The starting design is an antibody Fv modelled against a glutaredoxin family protein from a Spirochaetales bacterium.

Target: MIDRAYFDRSGATEGDPKVYLYALSDCEHCRAGMAYLDAHRIPYRYVYVDQLPPEVRINFKKEVGRRFYRNLLFPMLELPNGELLFGFEEPIWREKLDLPSL

Starting design: VH: QVQLQQSGAELVRPGTSVKVSCKASGYTFTDYAMEWIKQRPGQGLEWIGVIIPENGLKNYNEKFRVKATLTADKSSSTAYMQLSSLTSDDSAVYFCARYDFDYWGQGTLVTVSA VL: DIVMTQAAPSVPVTPGESVSISCRSSKSLLEADGDNELFWFLQRPGQSPQVLIYRALVRDSGVPDRFSGSGSGTAFTLRISRVEAEDVGVYYCMQLLEDPPTFGSGTRLEIK

Modelled complex:
């Protein structure tokens, strides 16, 4: 996983991050995931993976890719228990974050 | 040290089947997908398919989907490739390789001869 | 399937000199995350292929810095400076953008 120091951006809600988001800088689904977290007032930090040093990004993709074989979907949400959610899917994020329906 | 040890050379007749093994050591077998690659003299390298040992999911190059069957045995940390209905076109060296192609087995020569 | 082309089947080189090996793809290998899904391998005589460069740019652990990768999109180059006798073998490029992964036909490096 990526050193927390690279998560240099924060969501709209102040406080210690509950979750960490891996995003791409030009990504509609990533923006939808961020909007969802902001609407539920969940504090999070995020990183633009496409802006990381290439070696850091490639090592991250190797570590995650070995478990999930080439099917890396953005955004990725890292939960407090270390579980990764791939892509923004509201029903899955609602269940995993224990959130009410909007 | 990561090692992929393949079974020995095979001399087989057309129309039969052969099963090549690839025994993994030095890492957790279920943490990495296993790739299979064919190399014929002068023909370069062709990807056959991949198996994910953790859950048994597979993906094949369409060219090999009928020819090859990939399996894995978690208890012995061994991946297998079976080639069926052998012809002379199947004579090649076959490699197993770990995701992300960072470690390769030594190769298994299969010779199909009438 | 993505076609990988290595136009030169062999390149001769004098030890101590530099050489470049070219690879082209029929489709851009550049992903939205900024990586090109292009890999370089060396197969020495009698050996299995070994990875040299991940994703166009990053050397595998233990690969000397005289090996470097460059390029993006559809055109890629492997540069070997100060060639040594142990560099003899066949160099393959491979794309890992789409299944099936596909390899170039190889470029044999020969010492004069």
């Amino acid at each position: 996983m990526i050193d927390r120091a690279y998560f240099d951006r924060s969501g709209a809600t102040e406080g210690d991050p509950k979750v960490y988001l891996y995003a791409l800088s030009d990504c509609e689904h990533c923006r939808a995931g961020m909007a969802y977290l902001d609407a539920h007032r969940i504090p999070y930090r995020y990183v633009y993976v496409d802006q990381l040093p290439p070696e850091v990004r490639i090592n991250f993709k190797k570590e995650v890719g070995r478990r999930f074989y080439r099917n890396l979907l953005f955004p990725m949400l890292e939960l407090p228990n270390g579980e990764l959610l791939f892509g923004f899917e509201e029903p899955i994020w609602r269940e995993k974050l224990d959130l009410p329906s909007l | 040290q990561v090692q992929l040890q393949q079974s020995g050379a095979e001399l087989v007749r057309p129309g039969t089947s052969v099963k090549v093994s690839c025994k993994a050591s030095g890492y957790t077998f279920t943490d990495y997908a296993m790739e299979w690659i064919k190399q014929r003299p002068g023909q370069g390298l062709e990807w056959i398919g991949v198996i994910i040992p953790e859950n048994g999911l597979k993906n094949y190059n369409e060219k090999f989907r009928v020819k090859a069957t990939l399996t894995a045995d978690k208890s012995s940390s061994t991946a297998y490739m079976q080639l069926s209905s052998l012809t002379s076109d199947d004579s090649a060296v076959y490699f197993c390789a770990r995701y992300d192609f960072d470690y390769w087995g030594q190769g298994t020569l299969v010779t199909v001869s009438a | 399937d993505i076609v990988m082309t290595q136009a030169a089947p062999s390149v001769p080189v004098t030890p101590g000199e530099s050489v470049s090996i070219s690879c082209r793809s029929s489709k851009s290998l550049l992903e939205a995350d900024g990586d090109n899904e292009l890999f370089w391998f060396l197969q020495r005589p009698g050996q299995s292929p070994q990875v040299l460069i991940y994703r166009a740019l990053v050397r595998d652990s233990g690969v000397p810095d005289r090996f470097s990768g460059s390029g993006s999109g559809t055109a890629f180059t492997l540069r070997i400076s100060r060639v040594e006798a142990e560099d003899v073998g066949v160099y393959y490029c491979m794309q890992l953008l789409e299944d099936p992964p596909t390899f170039g036909s190889g470029t044999r490096l020969e010492i004069k």

All structures and binding effects here are computed, and none is measured. Binder residues are marked HC (heavy chain) or LC (light chain), numbered sequentially along each chain. Unmarked residues are the target's.

The Fv sits on a basic helix and its adjoining loop. Acidic CDR-L1 residues face R57 and K61, CDR-L2 covers I58, and the heavy chain lies against K62, G65, R66 and Y69. Both chains form salt bridges with R70.

## Mutant 1

HC D100 packs against K62, while LC A32 grazes L24 and D50. What do HC D100->Q and LC A32->L do?

Prediction: The pair is computed to be neutral. Both new side chains only brush the target. K62 trades its salt bridge with HC D102 for one with LC D60, which may compensate.

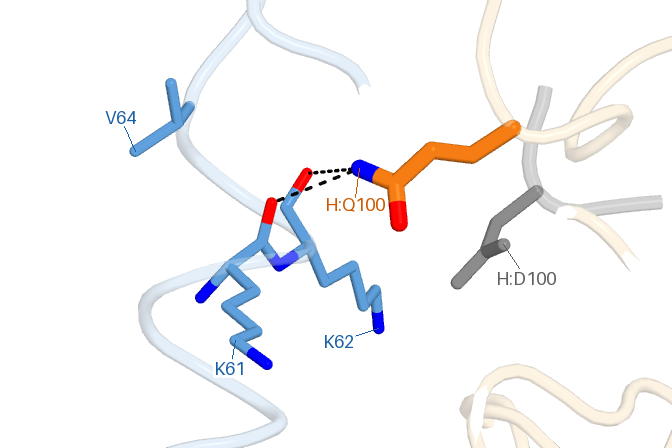
HC D100->Q near K61 and K62, with the old side chain gray, the new one orange and target residues blue. Dashes in these pictures mark polar contacts in a single prediction; the discussion ignores those that don't recur across predictions.

## Mutant 2

HC Y32 rests on R66 and LC L96 on R70, while HC D102 pairs with K62 and LC D33 with K61. What follows from HC Y32->D, HC D102->L, LC D33->N and LC L96->Y?

Prediction: The set is computed to be strongly unfavorable, with no reliable pose. Removing two carboxylates that face lysines is a plausible cause.

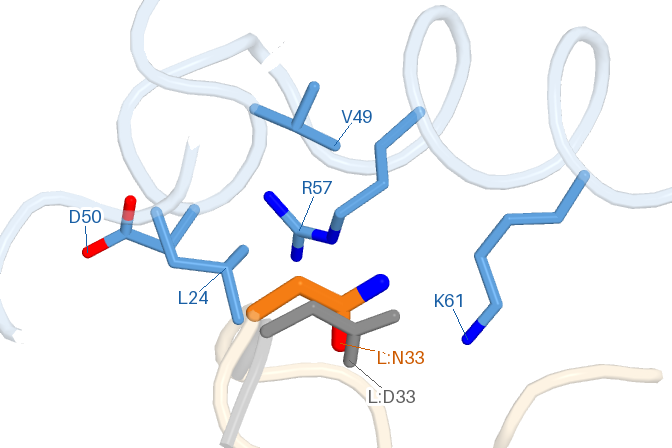
LC D33->N near R57 and K61, overlaid on the earlier pose.

## Mutant 3

Framework residue LC Y54 hydrogen-bonds to K62, and LC L96 touches R70. How do LC Y54->W and LC L96->N fare?

Prediction: Computed binding is about unchanged. The tryptophan packs on K62, perhaps offsetting the lost hydrogen bond, and the asparagine finds no steady partner.

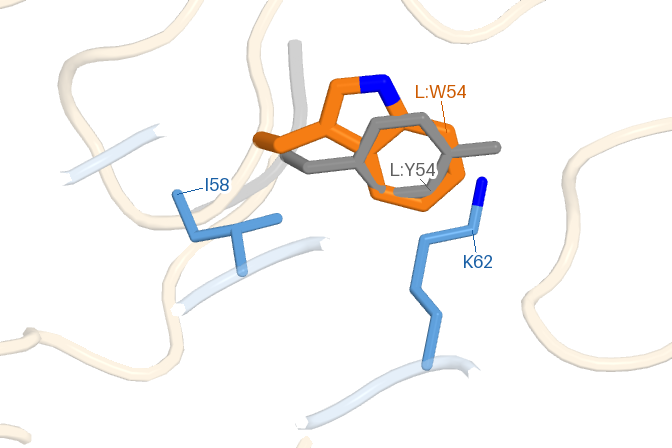
LC Y54->W beside I58 and K62.

## Mutant 4

LC D33 grips R57 and K61, while LC R55 covers I58 close to the like-charged K61. What about LC D33->H with LC R55->Q?

Prediction: This is computed to be strongly unfavorable, and the pose becomes uncertain. Any relief from repulsion seems outweighed by losing the aspartate's charge or the arginine's packing.

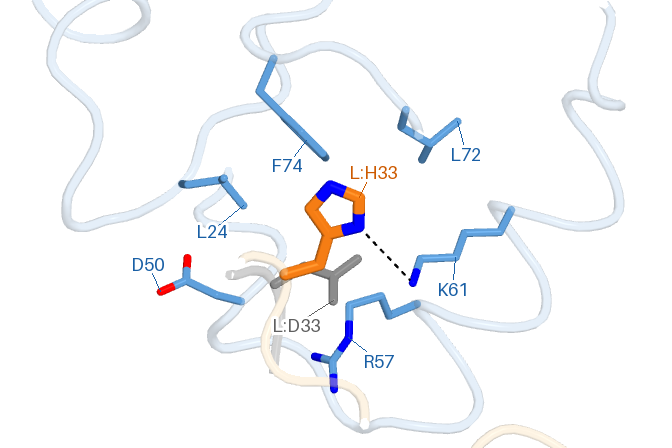
LC D33->H near D50, R57 and K61.

## Mutant 5

HC I52 touches Y69, and HC Y99 spans G65, R66 and Y69. HC D102 pairs with K62, and LC D35 with R57 and K61. What comes of HC I52->F, HC Y99->E, HC D102->L and LC D35->N?

Prediction: The combination is computed to be strongly unfavorable. No dependable pose emerges, possibly because a central ring and several salt bridges go at once.

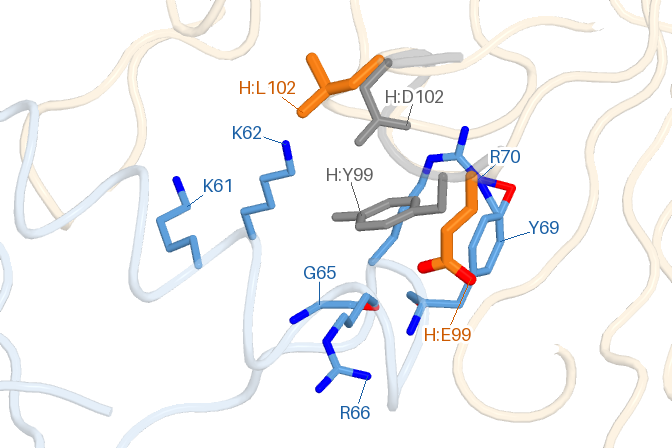
HC Y99->E and HC D102->L near K62, R66 and Y69, overlaid on the earlier pose.

## Mutant 6

HC I52 lies against Y69, and LC D99 forms a salt bridge with R70. What is the effect of HC I52->L and LC D99->H?

Prediction: The pair is computed to be favorable and becomes the running best. Both new residues pack on Y69, and the histidine also hydrogen-bonds to it. HC E35 switches from R70 to a hydrogen bond with Y69, and the LC L97 backbone bonds to N71. Enclosing the tyrosine appears to be worth more than the R70 salt bridges.

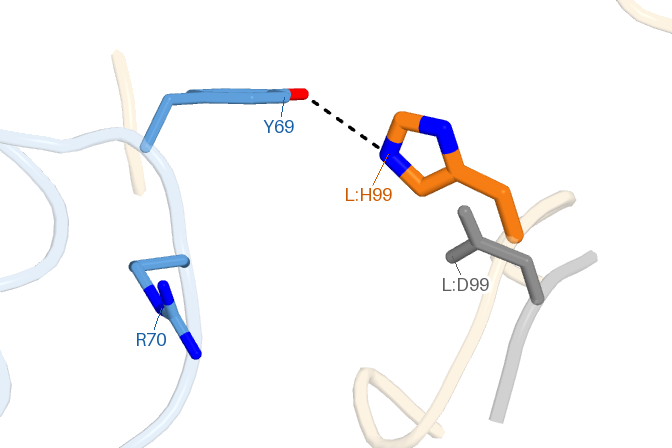
LC D99->H beside Y69 and R70.

## Mutant 7

HC D31, HC Y32 and HC Y99 all contact R66, and LC L97 bonds to N71. How do HC D31->E, HC Y32->D, HC Y99->E and LC L97->Q perform?

Prediction: They are computed to be unfavorable. The pose changes, with both glutamates engaging R67 and the N71 bond gone. Added negative charge apparently cannot substitute for aromatic packing.

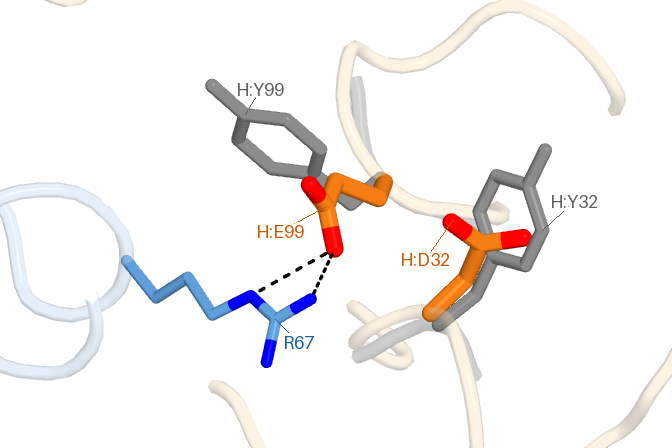
HC Y99->E and HC Y32->D near R67, with the old binder overlaid on the new pose.

## Mutant 8

HC L52 packs on Y69, and LC A32 just reaches L24. What happens with HC L52->Y and LC A32->V?

Prediction: The result is computed to be strongly unfavorable. The valine packs on L24 and the tyrosine on Y69, but Y69 loses HC A33, HC E35 and HC V50. The bulkier ring may push it out of its pocket.

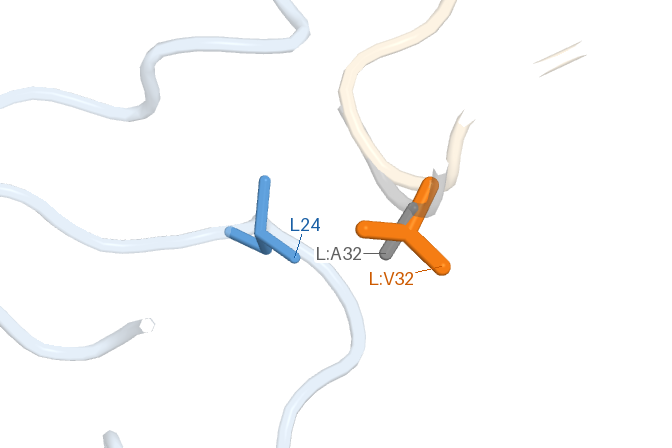
LC A32->V beside L24.

## Mutant 9

HC A33 touches Y69, while LC D35 bridges R57 and K61. What do HC A33->M and LC D35->W bring?

Prediction: They are computed to be strongly unfavorable, leaving no trustworthy pose. Crowding at Y69 or the missing salt bridges could be responsible.

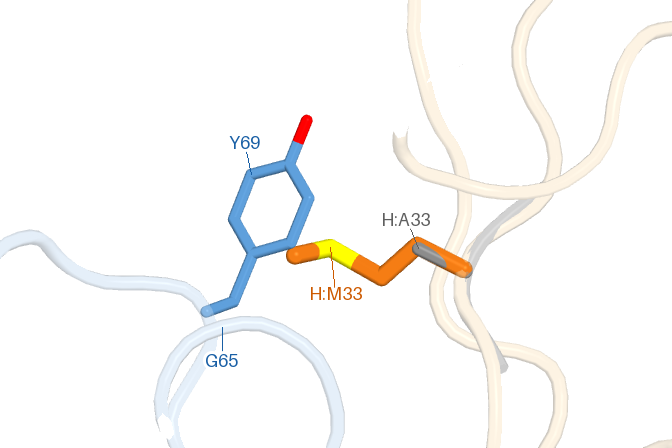
HC A33->M near G65 and Y69, overlaid on the earlier pose.

## Mutant 10

HC D31 and HC Y32 hold R66, LC D33 pairs with K61, and LC R55 covers I58 and K61. How does the design respond to HC D31->T, HC Y32->H, LC D33->T and LC R55->K?

Prediction: The set is computed to be strongly unfavorable, and the Fv finds no clear placement. Losing acids from both chains probably weakens its match to the basic helix.

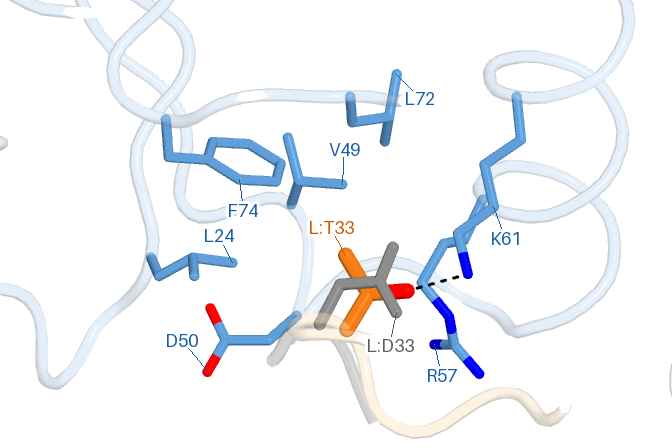
LC D33->T near R57, K61 and F74.

## Mutant 11

HC Y99 lies across G65, R66 and Y69. What does HC Y99->F do alone?

Prediction: The replacement is computed to be neutral and is not kept. Phenylalanine retains the packing on G65 and R66, though not on Y69, so the hydroxyl seems dispensable.

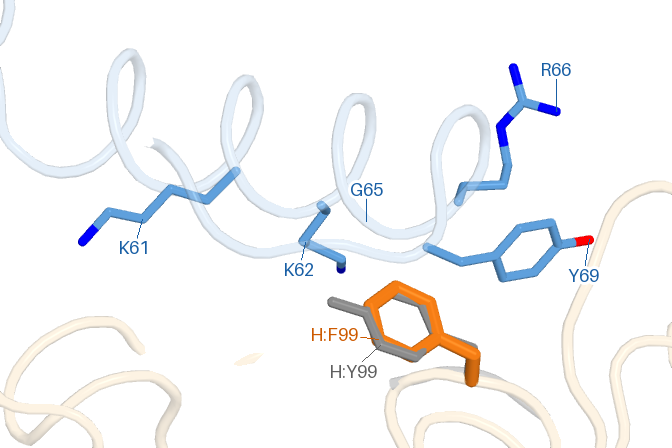
HC Y99->F near G65, R66 and Y69.

## Mutant 12

HC E35 and HC Y99 contact Y69, and LC D35 and LC E37 pair with K61. What results from HC E35->M, HC Y99->W, LC D35->E and LC E37->R?

Prediction: Together they are computed to be strongly unfavorable, without a credible pose. The arginine may repel K61, and methionine cannot keep the hydrogen bond to Y69.

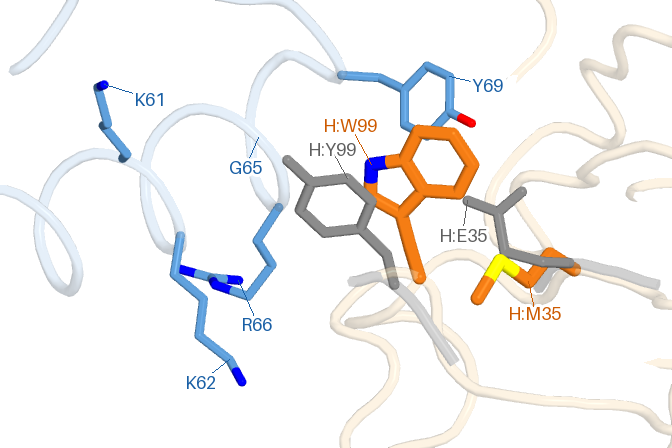
HC Y99->W and HC E35->M near R66 and Y69, overlaid on the earlier pose.

## Mutant 13

HC A33 and HC Y99 pack on Y69. LC Y54 now only skims I58 and K62, as LC L96 does N71. What about HC A33->P, HC Y99->F, LC Y54->W and LC L96->K?

Prediction: This mutant is computed to be favorable and takes over as the running best. Proline contacts both R66 and Y69, phenylalanine extends from K62 to Y69, and tryptophan packs on K62. The lysine stays peripheral. Broader packing along the helix likely outweighs the lost salt bridge between HC D31 and R66.

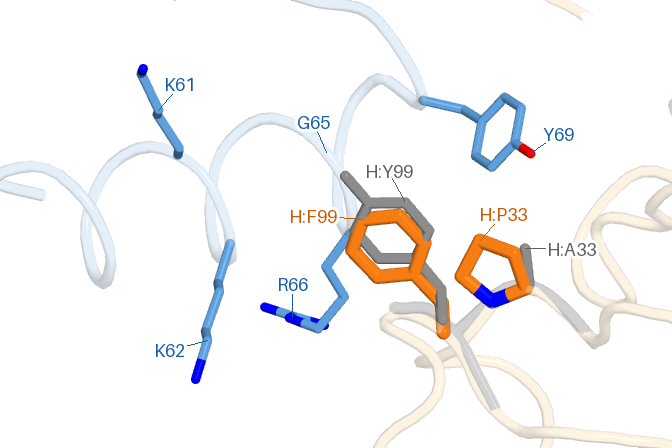
HC Y99->F and HC A33->P near K62, G65, R66 and Y69.

## Mutant 14

LC E37 forms a salt bridge with K61. What is the effect of LC E37->G?

Prediction: The replacement is computed to be favorable and joins the running best. Glycine makes no steady contact, and LC D33 gains packing on D50. The contacts do not fully explain the gain, but with three other acids around K61, removing this one may ease charge crowding.

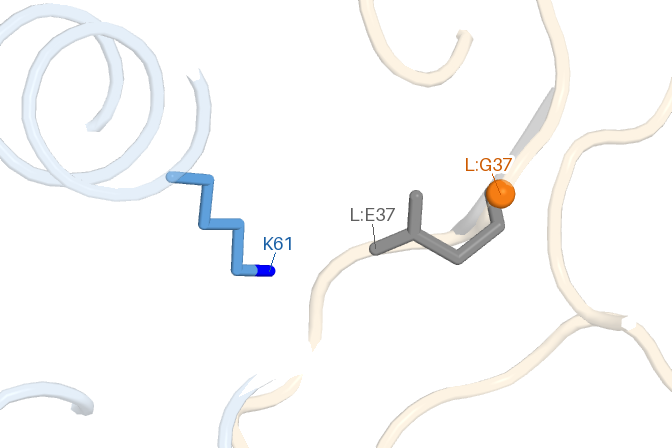
LC E37->G near K61.

## Mutant 15

LC D35 packs on R57 and pairs with both R57 and K61. How does LC D35->S fare?

Prediction: It is computed to be unfavorable. Serine scarcely reaches either residue, suggesting that the aspartate's double salt bridge matters.

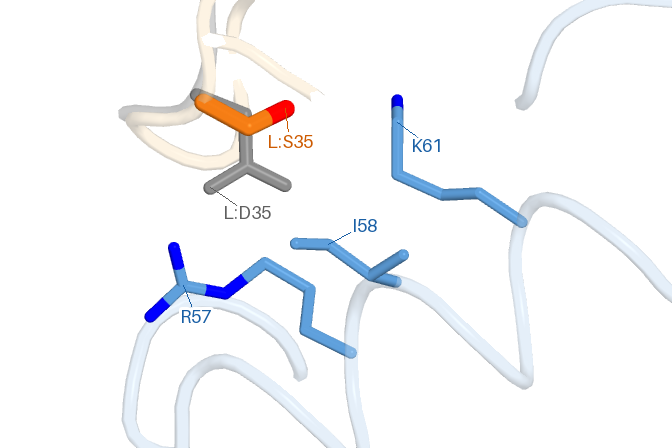
LC D35->S near R57, I58 and K61.

## Mutant 16

HC P33 touches R66 and Y69, and LC W54 covers I58 and K62. What if HC P33->A and LC W54->Y restore the starting residues?

Prediction: The reversal is computed to be unfavorable, although HC D31 regains its salt bridge. Alanine loses R66, while the smaller ring keeps both partners. At least one of the two earlier replacements therefore seems useful.

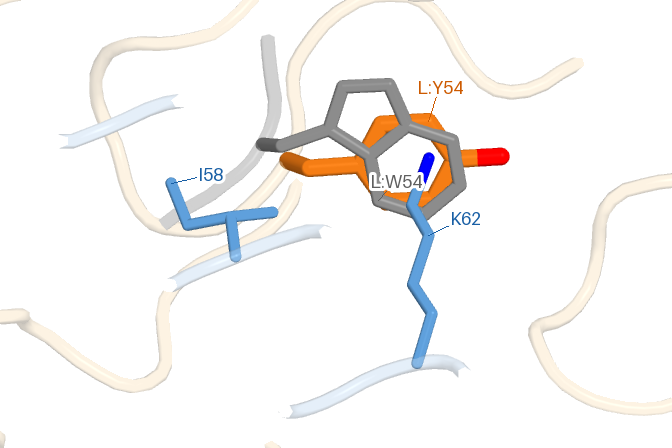
LC W54->Y beside I58 and K62.

## Mutant 17

HC P33 and HC L52 flank Y69, LC R55 covers I58 and K61, and LC L97 bonds to N71. What follows from HC P33->S, HC L52->F, LC R55->K and LC L97->W?

Prediction: The set is computed to be strongly unfavorable. Serine loses contact, lysine stops packing on K61, and the N71 bond disappears. Y69 touches the new phenylalanine but loses HC E35 and HC F99, again suggesting a disturbed pocket.

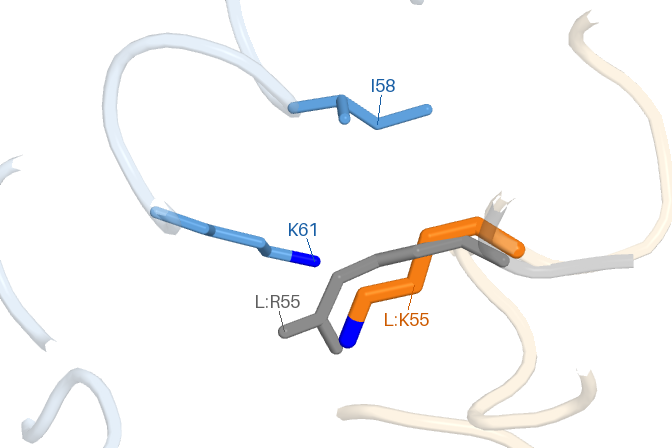
LC R55->K beside I58 and K61.

## What the target wants

The best design is mutant 14, carrying HC A33->P, HC I52->L, HC Y99->F, LC E37->G, LC Y54->W, LC L96->K and LC D99->H. Its interface is modelled with confidence, and it is computed to be far more favorable than the start.

Final design: VH: QVQLQQSGAELVRPGTSVKVSCKASGYTFTDYPMEWIKQRPGQGLEWIGVILPENGLKNYNEKFRVKATLTADKSSSTAYMQLSSLTSDDSAVYFCARFDFDYWGQGTLVTVSA VL: DIVMTQAAPSVPVTPGESVSISCRSSKSLLEADGDNGLFWFLQRPGQSPQVLIWRALVRDSGVPDRFSGSGSGTAFTLRISRVEAEDVGVYYCMQKLEHPPTFGSGTRLEIK

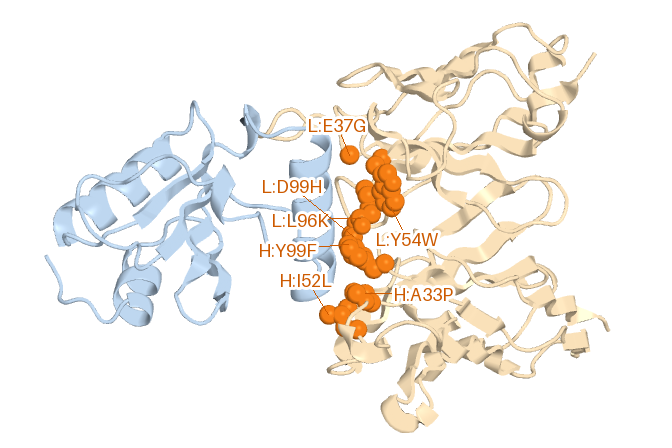
The whole final complex, with the target pale blue, the binder pale orange and changed side chains as orange spheres.

The predictions favor a snug pocket for Y69, lined by compact nonpolar residues (HC P33, HC V50 and HC L52) with hydrogen bonding from HC E35. They favor rings at HC 32, HC 99 and LC 54 along the helix from I58 to R66, and at LC 99 against Y69. R57 and K61 call for well-placed carboxylates, most clearly LC D35 and probably LC D33, whereas the LC E37 and R70 salt bridges are expendable.

Avoid losing LC D35. On the weaker evidence of combined replacements, also avoid aromatics at HC 52, acids in place of the heavy-chain rings, and changes to LC D33 or LC R55.